A phenylalanine on a helix of the target lay at the heart of this binding site, with a proline and threonines nearby and charged side chains around them. The target was an ASCH domain-containing protein from an unclassified Candidatus Kentron, and the binder was a nanobody (VHH).

Target sequence, possibly one domain of the protein: MPRNMSFSLTKDAILNRTKTVTRRLGWDSLQPGDKLNAVEKVMGLKKGEKVNVLARIRVVSIRREPLFAVTESDIEKEGFPNMSKDKFIAFFQKHMKCKTTEMVNRIEFEYLQ

Starting nanobody: EVQLQASGGGLVQAGGSLRLSCAASRSISSFEMLGWYRQAPGKQRELVASILSDGLIWYPDSVKGRFAISRDNAENTVYLQMNSLKPEDTAVYYCNTRTKRGREFWGQGTQVTVSS

Folding the sequences together gives this model.
Amino acid sequence: MPRNMSFSLTKDAILNRTKTVTRRLGWDSLQPGDKLNAVEKVMGLKKGEKVNVLARIRVVSIRREPLFAVTESDIEKEGFPNMSKDKFIAFFQKHMKCKTTEMVNRIEFEYLQ
Amino acid sequence: EVQLQASGGGLVQAGGSLRLSCAASRSISSFEMLGWYRQAPGKQRELVASILSDGLIWYPDSVKGRFAISRDNAENTVYLQMNSLKPEDTAVYYCNTRTKRGREFWGQGTQVTVSS
């Protein structure tokens, strides 16, 4: 069964299918071809609330790189087309509680019909 | 407040080697990261080598095995040894540093042109 990956901060970009790259500190076991459910959230669900599946996706590639290696093209693919590199890095650091030198998994994915 | 001066670029035939140098105006041991970026015409600037204060070195797959970053703390200088150069390596190369607080400093670029 496909695992659920949360996109709570980029829900609209998933729904619009404009996000094709996500950076994560975890998910080290992913391989190209793996299928995932892109979901709104997996934690904090209210009583009786079901997981909201936003899209089905397939991993195209995964690589480790330092957070500061992010490019402006990647930031657009992350769902932040007008965010500067410095703002993206600061945003990521705040939410993930990590250093700019942190090694992250850069995951490229595509949408399934 | 920090000046970085890159040199060593030039014209070289494919398969050749070049060594770039980046001299800093103050101690490089105080920086969290020392790195080299490149930018080809019409392309975005990309990281091609980094060395962290703890010694961790990283390269993208496009240059891994061909490029080597090193540092000389006594000379306040960062180097990029580029071997087995390809026409695709043609770009302006920039050295860069980051402090622990996230401030970046950039050197002037040095042109590398690899002919077939």

Residues are numbered sequentially along each chain, without an antibody numbering scheme. At the start, that phenylalanine, target F68, touched the binder's M33 in CDR1, L47 in the framework, S50 and L52 in CDR2, and R98 in CDR3. In each round, a script mutated the best design so far, called the incumbent. Every structure and outcome here was computed, and none was measured in a laboratory.

## Round 1: L52->E

The binder's L52 rested against target F68 and T101. Compared with the starting design, L52->E was predicted to reduce affinity sharply. The variant could not be placed on the target with confidence. A likely reason was the cost of putting a carboxylate, which prefers water, against an aromatic ring.

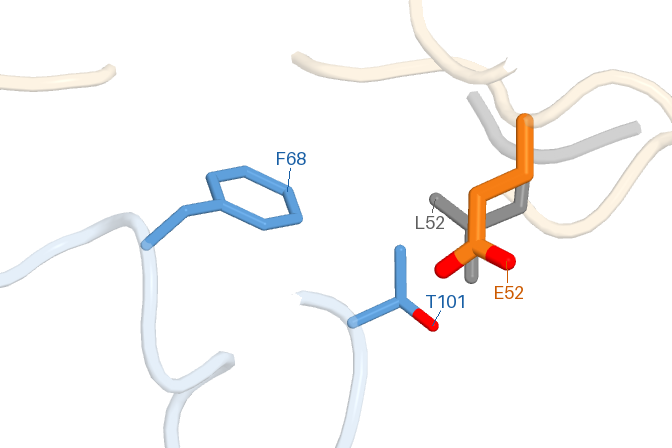
L52->E beside target F68 and T101, with the old side chain in gray, the new one in orange and target residues in blue. Only one of the repeated predictions is pictured each time, with dashes for its possible hydrogen bonds; a bond that most other predictions lack is treated as absent in the text.

## Round 2: S50->V

The binder's small, polar S50 also lay against target F68. For the S50->V variant, modelled binding deteriorated greatly, and no reliable pose emerged. Valine might seem a natural partner for phenylalanine, but this spot may have depended on serine's particular size or its hydroxyl.

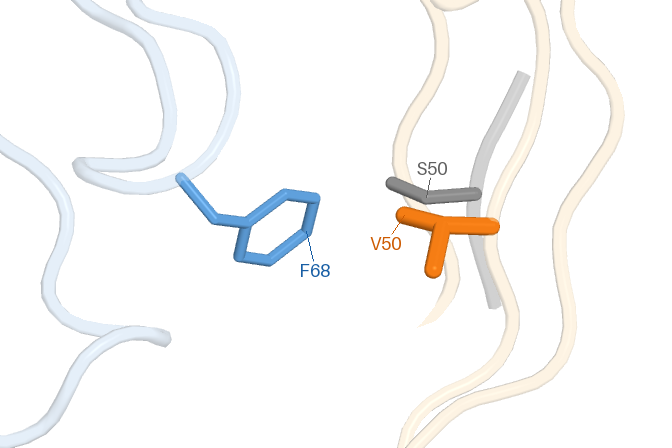
S50->V beside target F68.

## Round 3: S50->A/R98->H/E104->H

The binder's S50 and R98 both touched target F68. R98 also sat near the like-charged target K85, as binder E104 did near target D86. The computed verdict on S50->A/R98->H/E104->H was much reduced binding. The model found no convincing arrangement, so any relief of charge repulsion was apparently outweighed, although no single mutation could be blamed.

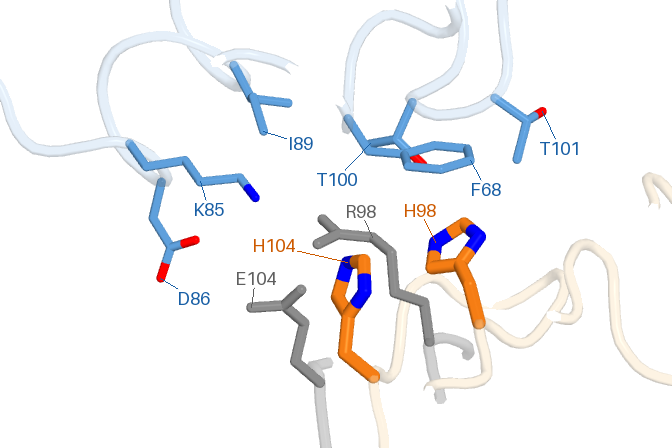
R98->H and E104->H among target F68, K85, D86, I89, T100 and T101.

## Round 4: M33->Y/L52->M/W58->L

The binder's M33 and L52 flanked target F68, with L52 also reaching T101. Binder W58 hydrogen-bonded to the backbone of target R64 and covered E65, P66 and M103. Against the incumbent, M33->Y/L52->M/W58->L was predicted to lower affinity substantially.

The nanobody adopted a different pose, with Y33 on target A69, M52 on F68, and L58 on P66, F68 and T101. Leucine's side chain cannot replace tryptophan's hydrogen bond, which may have contributed to the shift.

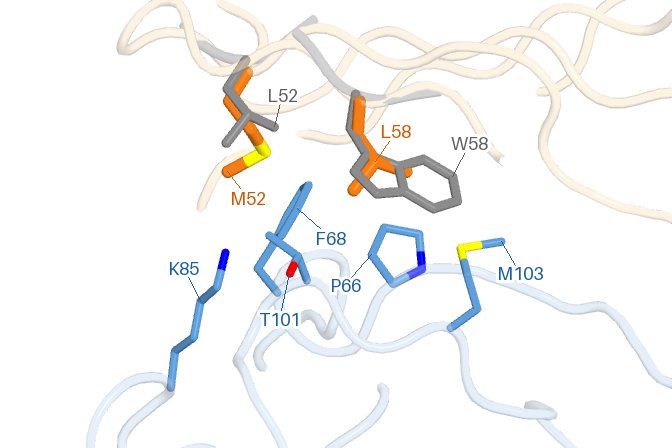
W58->L and L52->M near target P66, F68, K85, T101 and M103, with the old binder laid onto the new pose.

## Round 5: E32->R/R98->L/G102->E

In CDR1, E32 touched target T101. In CDR3, R98 lay on target F68 near K85, while G102 had no steady partner. For E32->R/R98->L/G102->E, predicted binding improved, and this variant became the incumbent.

R32 kept the contact with target T101, L98 settled against target T100, and E102 formed hydrogen bonds to target Q93 and T100. Both the new bonds and the removal of a positive charge near K85 could have helped, but the mutations arrived together and their shares could not be separated.

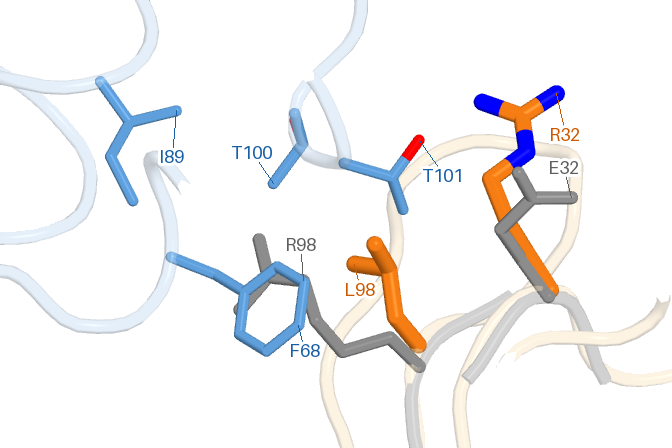
R98->L and E32->R with target F68, I89, T100 and T101.

## Round 6: R32->Y/S50->T/E102->T

In the new incumbent, R32 met target T101, S50 met F68, and E102 bonded to Q93 and T100. The predicted verdict on R32->Y/S50->T/E102->T was far weaker binding. No dependable pose was found. Threonine may have been too short to keep glutamate's bonds at position 102, or a poor fit at position 50.

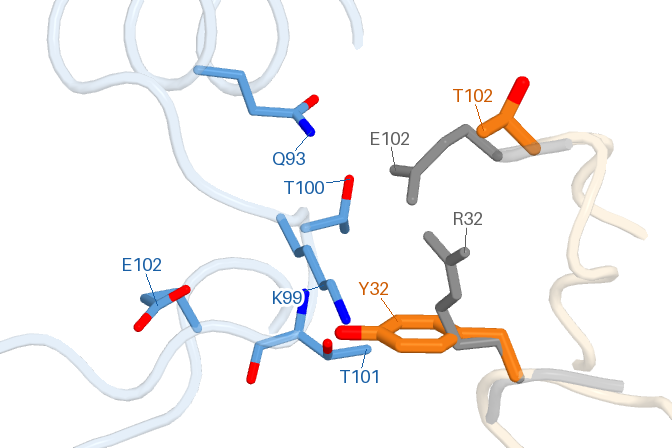
Binder E102->T and R32->Y, laid onto the earlier pose, near target Q93, K99, T100, T101 and the target's own E102.

## Round 7: R32->V

The binder's long, positively charged R32 leaned on target T101. Compared with the incumbent, R32->V was predicted to enhance affinity, and the mutation was carried forward.

V32 only grazed T101, while the binder's framework Q44 gained a hydrogen bond to the backbone of target E72. The local contact did not explain the gain. Perhaps shedding a flexible, charged side chain let the nanobody seat itself better.

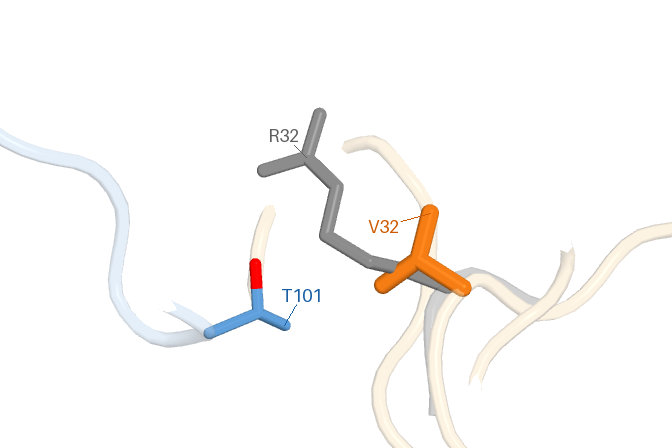
R32->V beside target T101.

## Round 8: V32->T/S50->L/E102->D

The binder's V32 brushed target T101, S50 touched F68, and E102 bonded to Q93 and to both the side chain and backbone of T100. For V32->T/S50->L/E102->D, binding was expected to deteriorate severely. The pose was uncertain. Aspartate keeps glutamate's charge with less reach, and leucine adds bulk beside F68, so either could have disturbed the fit.

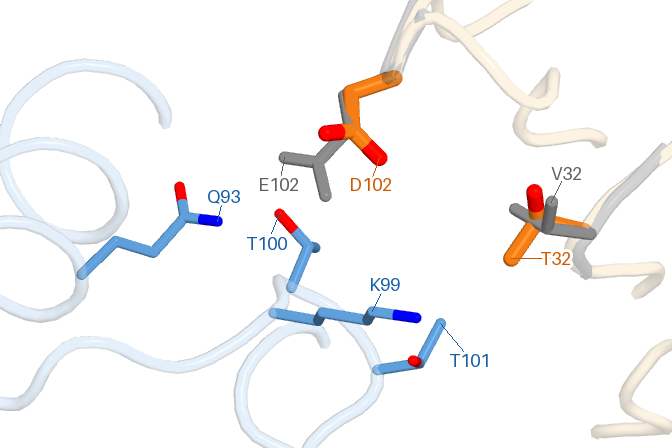
E102->D and V32->T, laid onto the earlier pose, near target Q93, K99, T100 and T101.

## Round 9: L52->D

The binder's L52 still spanned target F68 and T101. The modelled verdict on L52->D was greatly reduced binding, with no trustworthy placement. Both acidic residues had now been tried alone here with the same result, suggesting that this patch needed nonpolar cover and tolerated negative charge poorly.

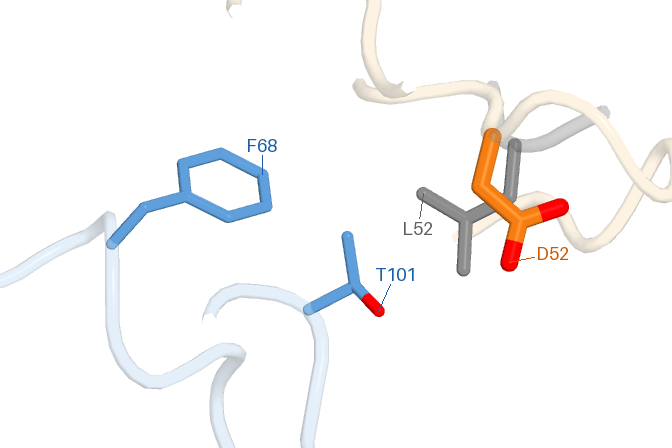
L52->D beside target F68 and T101.

## Round 10: S50->T/L52->V/L98->I

The binder's S50 and L52 shared target F68, L52 also touched T101, and L98 rested on T100. Relative to the incumbent, S50->T/L52->V/L98->I was predicted to reduce affinity, though less drastically than the earlier losses.

T50 and V52 kept the same partners, I98 touched target F68, and binder L56 gained a contact with target M103. These contacts did not explain the decline. All three new side chains branch close to the backbone, which may have made the packing less comfortable.

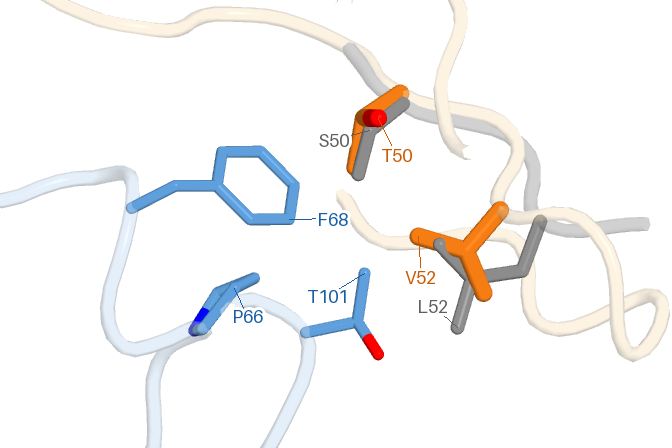
L52->V and S50->T with target P66, F68 and T101.

## Round 11: S50->F

An aromatic ring replaced the binder's S50, which sat against target F68. For the S50->F variant, computed binding deteriorated steeply, and the model settled on no clear pose. Two phenylalanines can pack well together, but a space occupied by serine probably had no room for a ring.

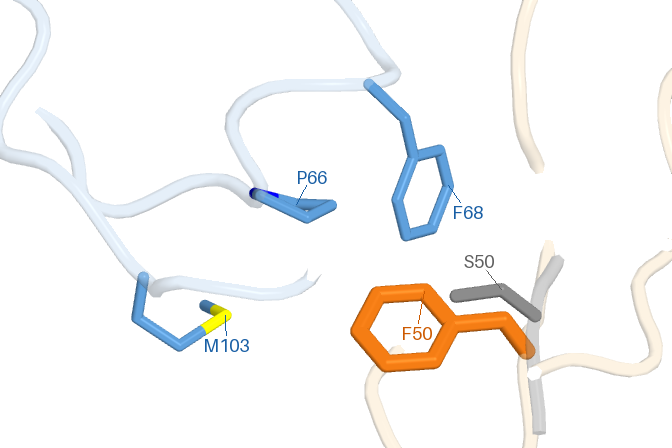
S50->F with target P66, F68 and M103.

## Round 12: V32->I/S50->G/L52->N

The binder's V32 skimmed target T101, S50 contacted F68, and L52 contacted both. The predicted verdict on V32->I/S50->G/L52->N was a large loss of binding. No reliable complex was obtained. Glycine removes a side chain and asparagine puts a polar amide in place of hydrocarbon, so together they may have left F68 poorly covered.

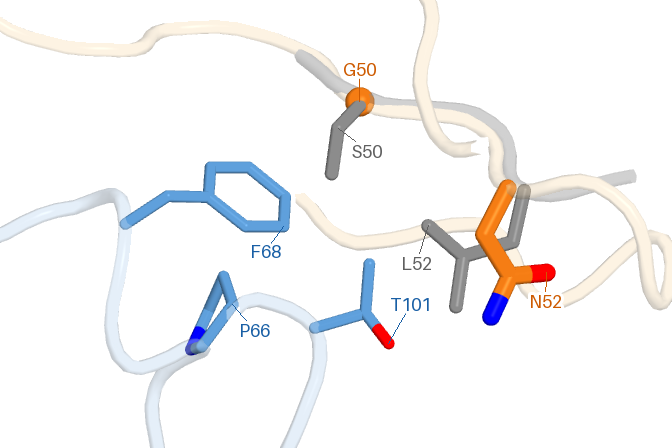
L52->N and S50->G, laid onto the earlier pose, near target P66, F68 and T101.

## Round 13: V32->N/S50->V/E102->Q

The binder's V32 lay at the edge of target T101, S50 against F68, and E102 within bonding reach of Q93 and T100. Compared with the incumbent, V32->N/S50->V/E102->Q was predicted to cut affinity heavily. Its placement was unresolved. S50->V alone had been damaging in round 2, so this result said little about whether position 102 needed its charge.

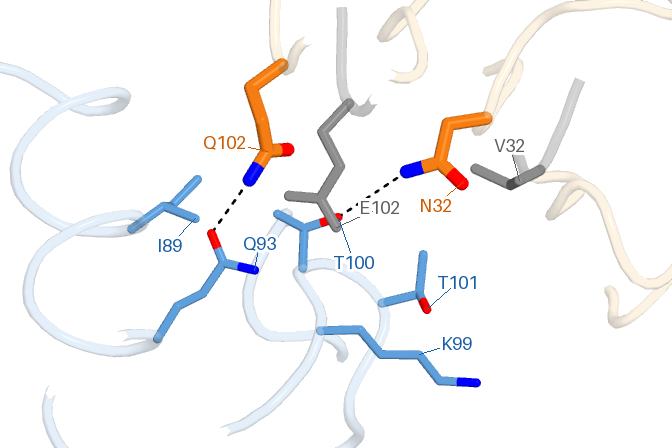
E102->Q and V32->N with target I89, Q93, K99, T100 and T101.

## Round 14: S50->H/L52->V/L98->I

The binder's S50 and L52 adjoined target F68, and L98 adjoined T100. For S50->H/L52->V/L98->I, modelled binding deteriorated greatly, leaving no credible pose. This variant differed from that of round 10 only by histidine in place of threonine at position 50. Its larger loss therefore suggested that the imidazole ring fitted poorly beside F68.

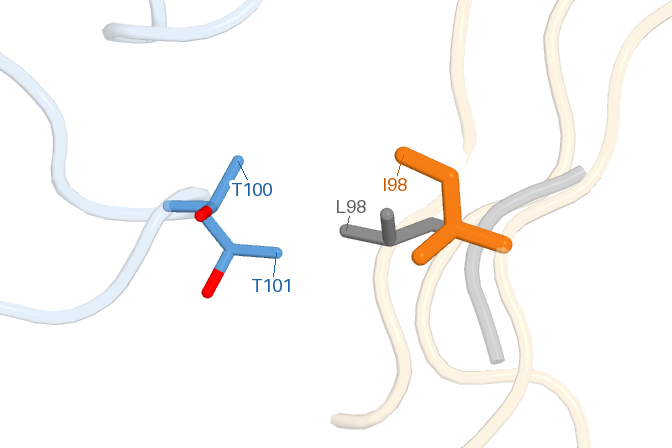
L98->I, laid onto the earlier pose, near target T100 and T101.

## Round 15: L52->Y/W58->V/E104->A

The binder's L52 covered target F68 and T101, while W58 bonded to the backbone of R64 and lay across E65 and P66. Binder E104, though still near target D86, formed a salt bridge with K85 in the incumbent. The computed verdict on L52->Y/W58->V/E104->A was much weaker binding.

The variant could not be positioned reliably. Losing the tryptophan's broad surface, losing the salt bridge and crowding F68 with tyrosine were all plausible causes.

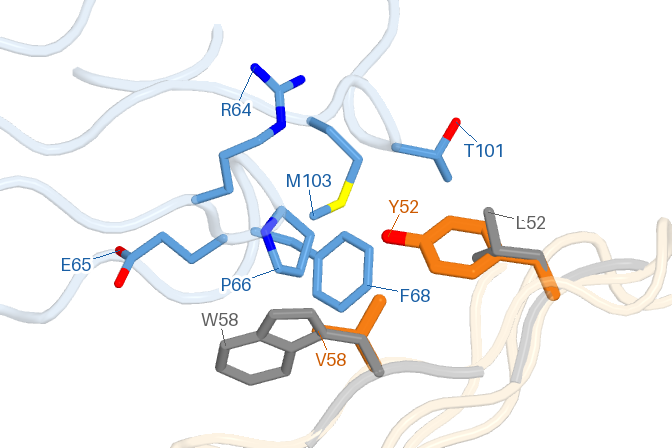
W58->V and L52->Y, laid onto the earlier pose, near target R64, E65, P66, F68, T101 and M103.

## Round 16: S50->A/E102->M/E104->I

The binder's S50 touched target F68, E102 bonded to Q93 and T100, and E104 paired with K85. Against the incumbent, S50->A/E102->M/E104->I was predicted to reduce affinity sharply. No firm pose emerged. None of the new side chains could reproduce the glutamates' polar bonds, and the added hydrophobic surface apparently did not compensate.

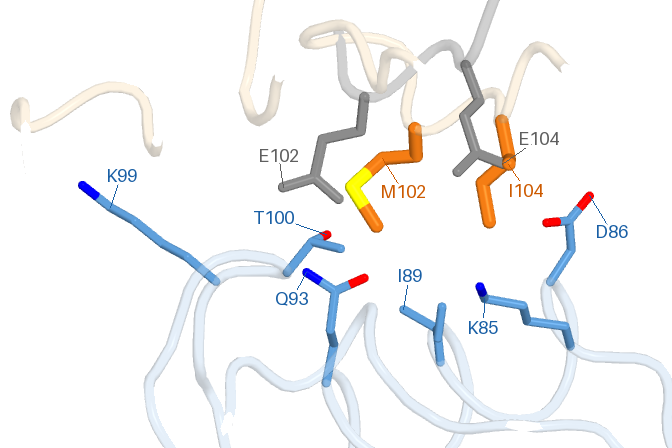
E102->M and E104->I with target K85, D86, I89, Q93, K99 and T100.

## Round 17: M33->W/L52->D/W58->V

The binder's M33 and L52 pressed on target F68, and W58 lay along the strand from R64 to P66. For M33->W/L52->D/W58->V, binding was expected to deteriorate drastically. The model gave no dependable arrangement. L52->D alone had caused a large loss, so the other two mutations could not be judged.

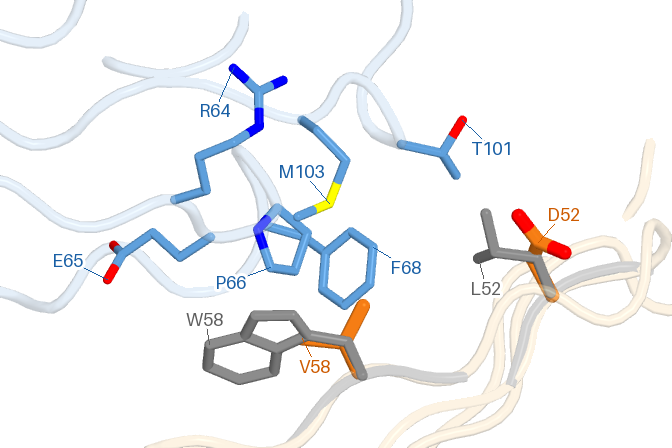
W58->V and L52->D, laid onto the earlier pose, near target R64, E65, P66, F68, T101 and M103.

## Round 18: S50->V

The mutation from round 2 returned on the current incumbent, whose S50 still touched target F68. The predicted verdict on S50->V was strongly reduced binding.

This time a pose was available. V50 contacted F68, but binder Q44 lost its hydrogen bond to the backbone of target E72. Valine may have nudged the nanobody enough to loosen another part of the interface, even as the local contact survived.

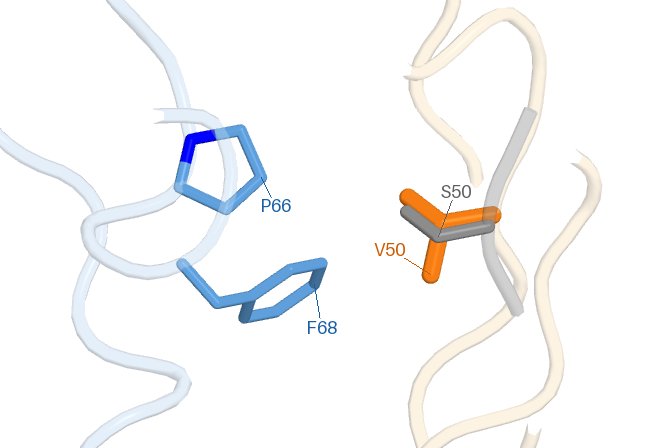
S50->V beside target P66 and F68.

## Round 19: L52->A/L98->R/E102->G

These mutations shortened the binder's L52, which touched target F68 and T101, and restored the starting residues in place of L98, which lay on T100, and E102, which bonded to Q93 and T100. Compared with the incumbent, L52->A/L98->R/E102->G was predicted to lower affinity greatly. No convincing pose remained. Thinner packing on F68, renewed repulsion near target K85 and lost hydrogen bonds could each have contributed.

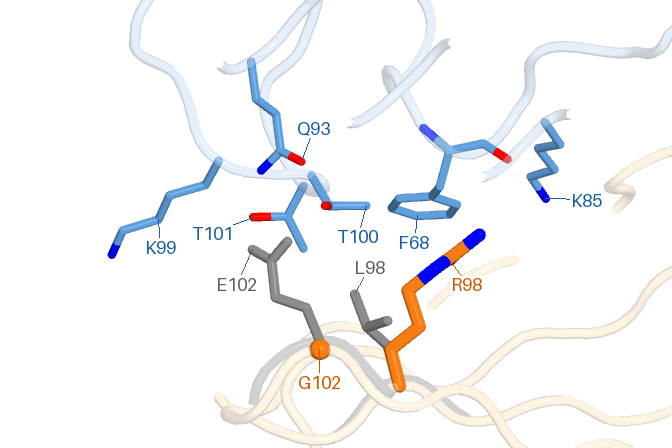
L98->R and E102->G, laid onto the earlier pose, near target F68, K85, Q93, K99, T100 and T101.

## The resulting design

The best design overall was the incumbent from round 7, which carried E32->V/R98->L/G102->E relative to the start. It was predicted to bind better than the starting nanobody, and its interface was modelled with moderate confidence.

Final nanobody: EVQLQASGGGLVQAGGSLRLSCAASRSISSFVMLGWYRQAPGKQRELVASILSDGLIWYPDSVKGRFAISRDNAENTVYLQMNSLKPEDTAVYYCNTLTKREREFWGQGTQVTVSS

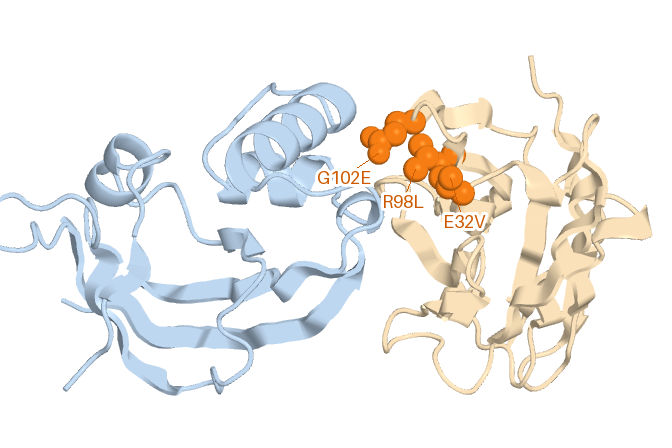
The whole final complex, with the target in pale blue, the binder in pale orange and the side chains that differ from the start as orange spheres.

The predictions favored a close, largely nonpolar cradle for target F68, made of binder M33, L47, S50 and L52. Serine was preferred at position 50 and leucine at 52. Every variant that replaced either fared worse, although only valine and phenylalanine at 50 and the two acids at 52 were tested alone.

Around that core, the favored design used W58 to cover the target's strand and bond to the backbone of R64. Its framework Y37 bonded to target K85 and the backbone of F68, and Q44 to the backbone of target E72 and S73. In CDR3, it placed an uncharged leucine at 98 against target T100, a glutamate at 102 long enough to reach Q93 and T100, and a glutamate at 104 paired with K85. The evidence for positions 33, 58, 98, 102 and 104 came only from combined mutations, and the framework contacts were never varied. At position 32, compact valine was favored over arginine despite making little contact.

For a binder in this pose, the predictions argued most clearly against extra bulk at position 50 and negative charge at 52, and more tentatively against shrinking W58 or giving up the polar contacts of CDR3.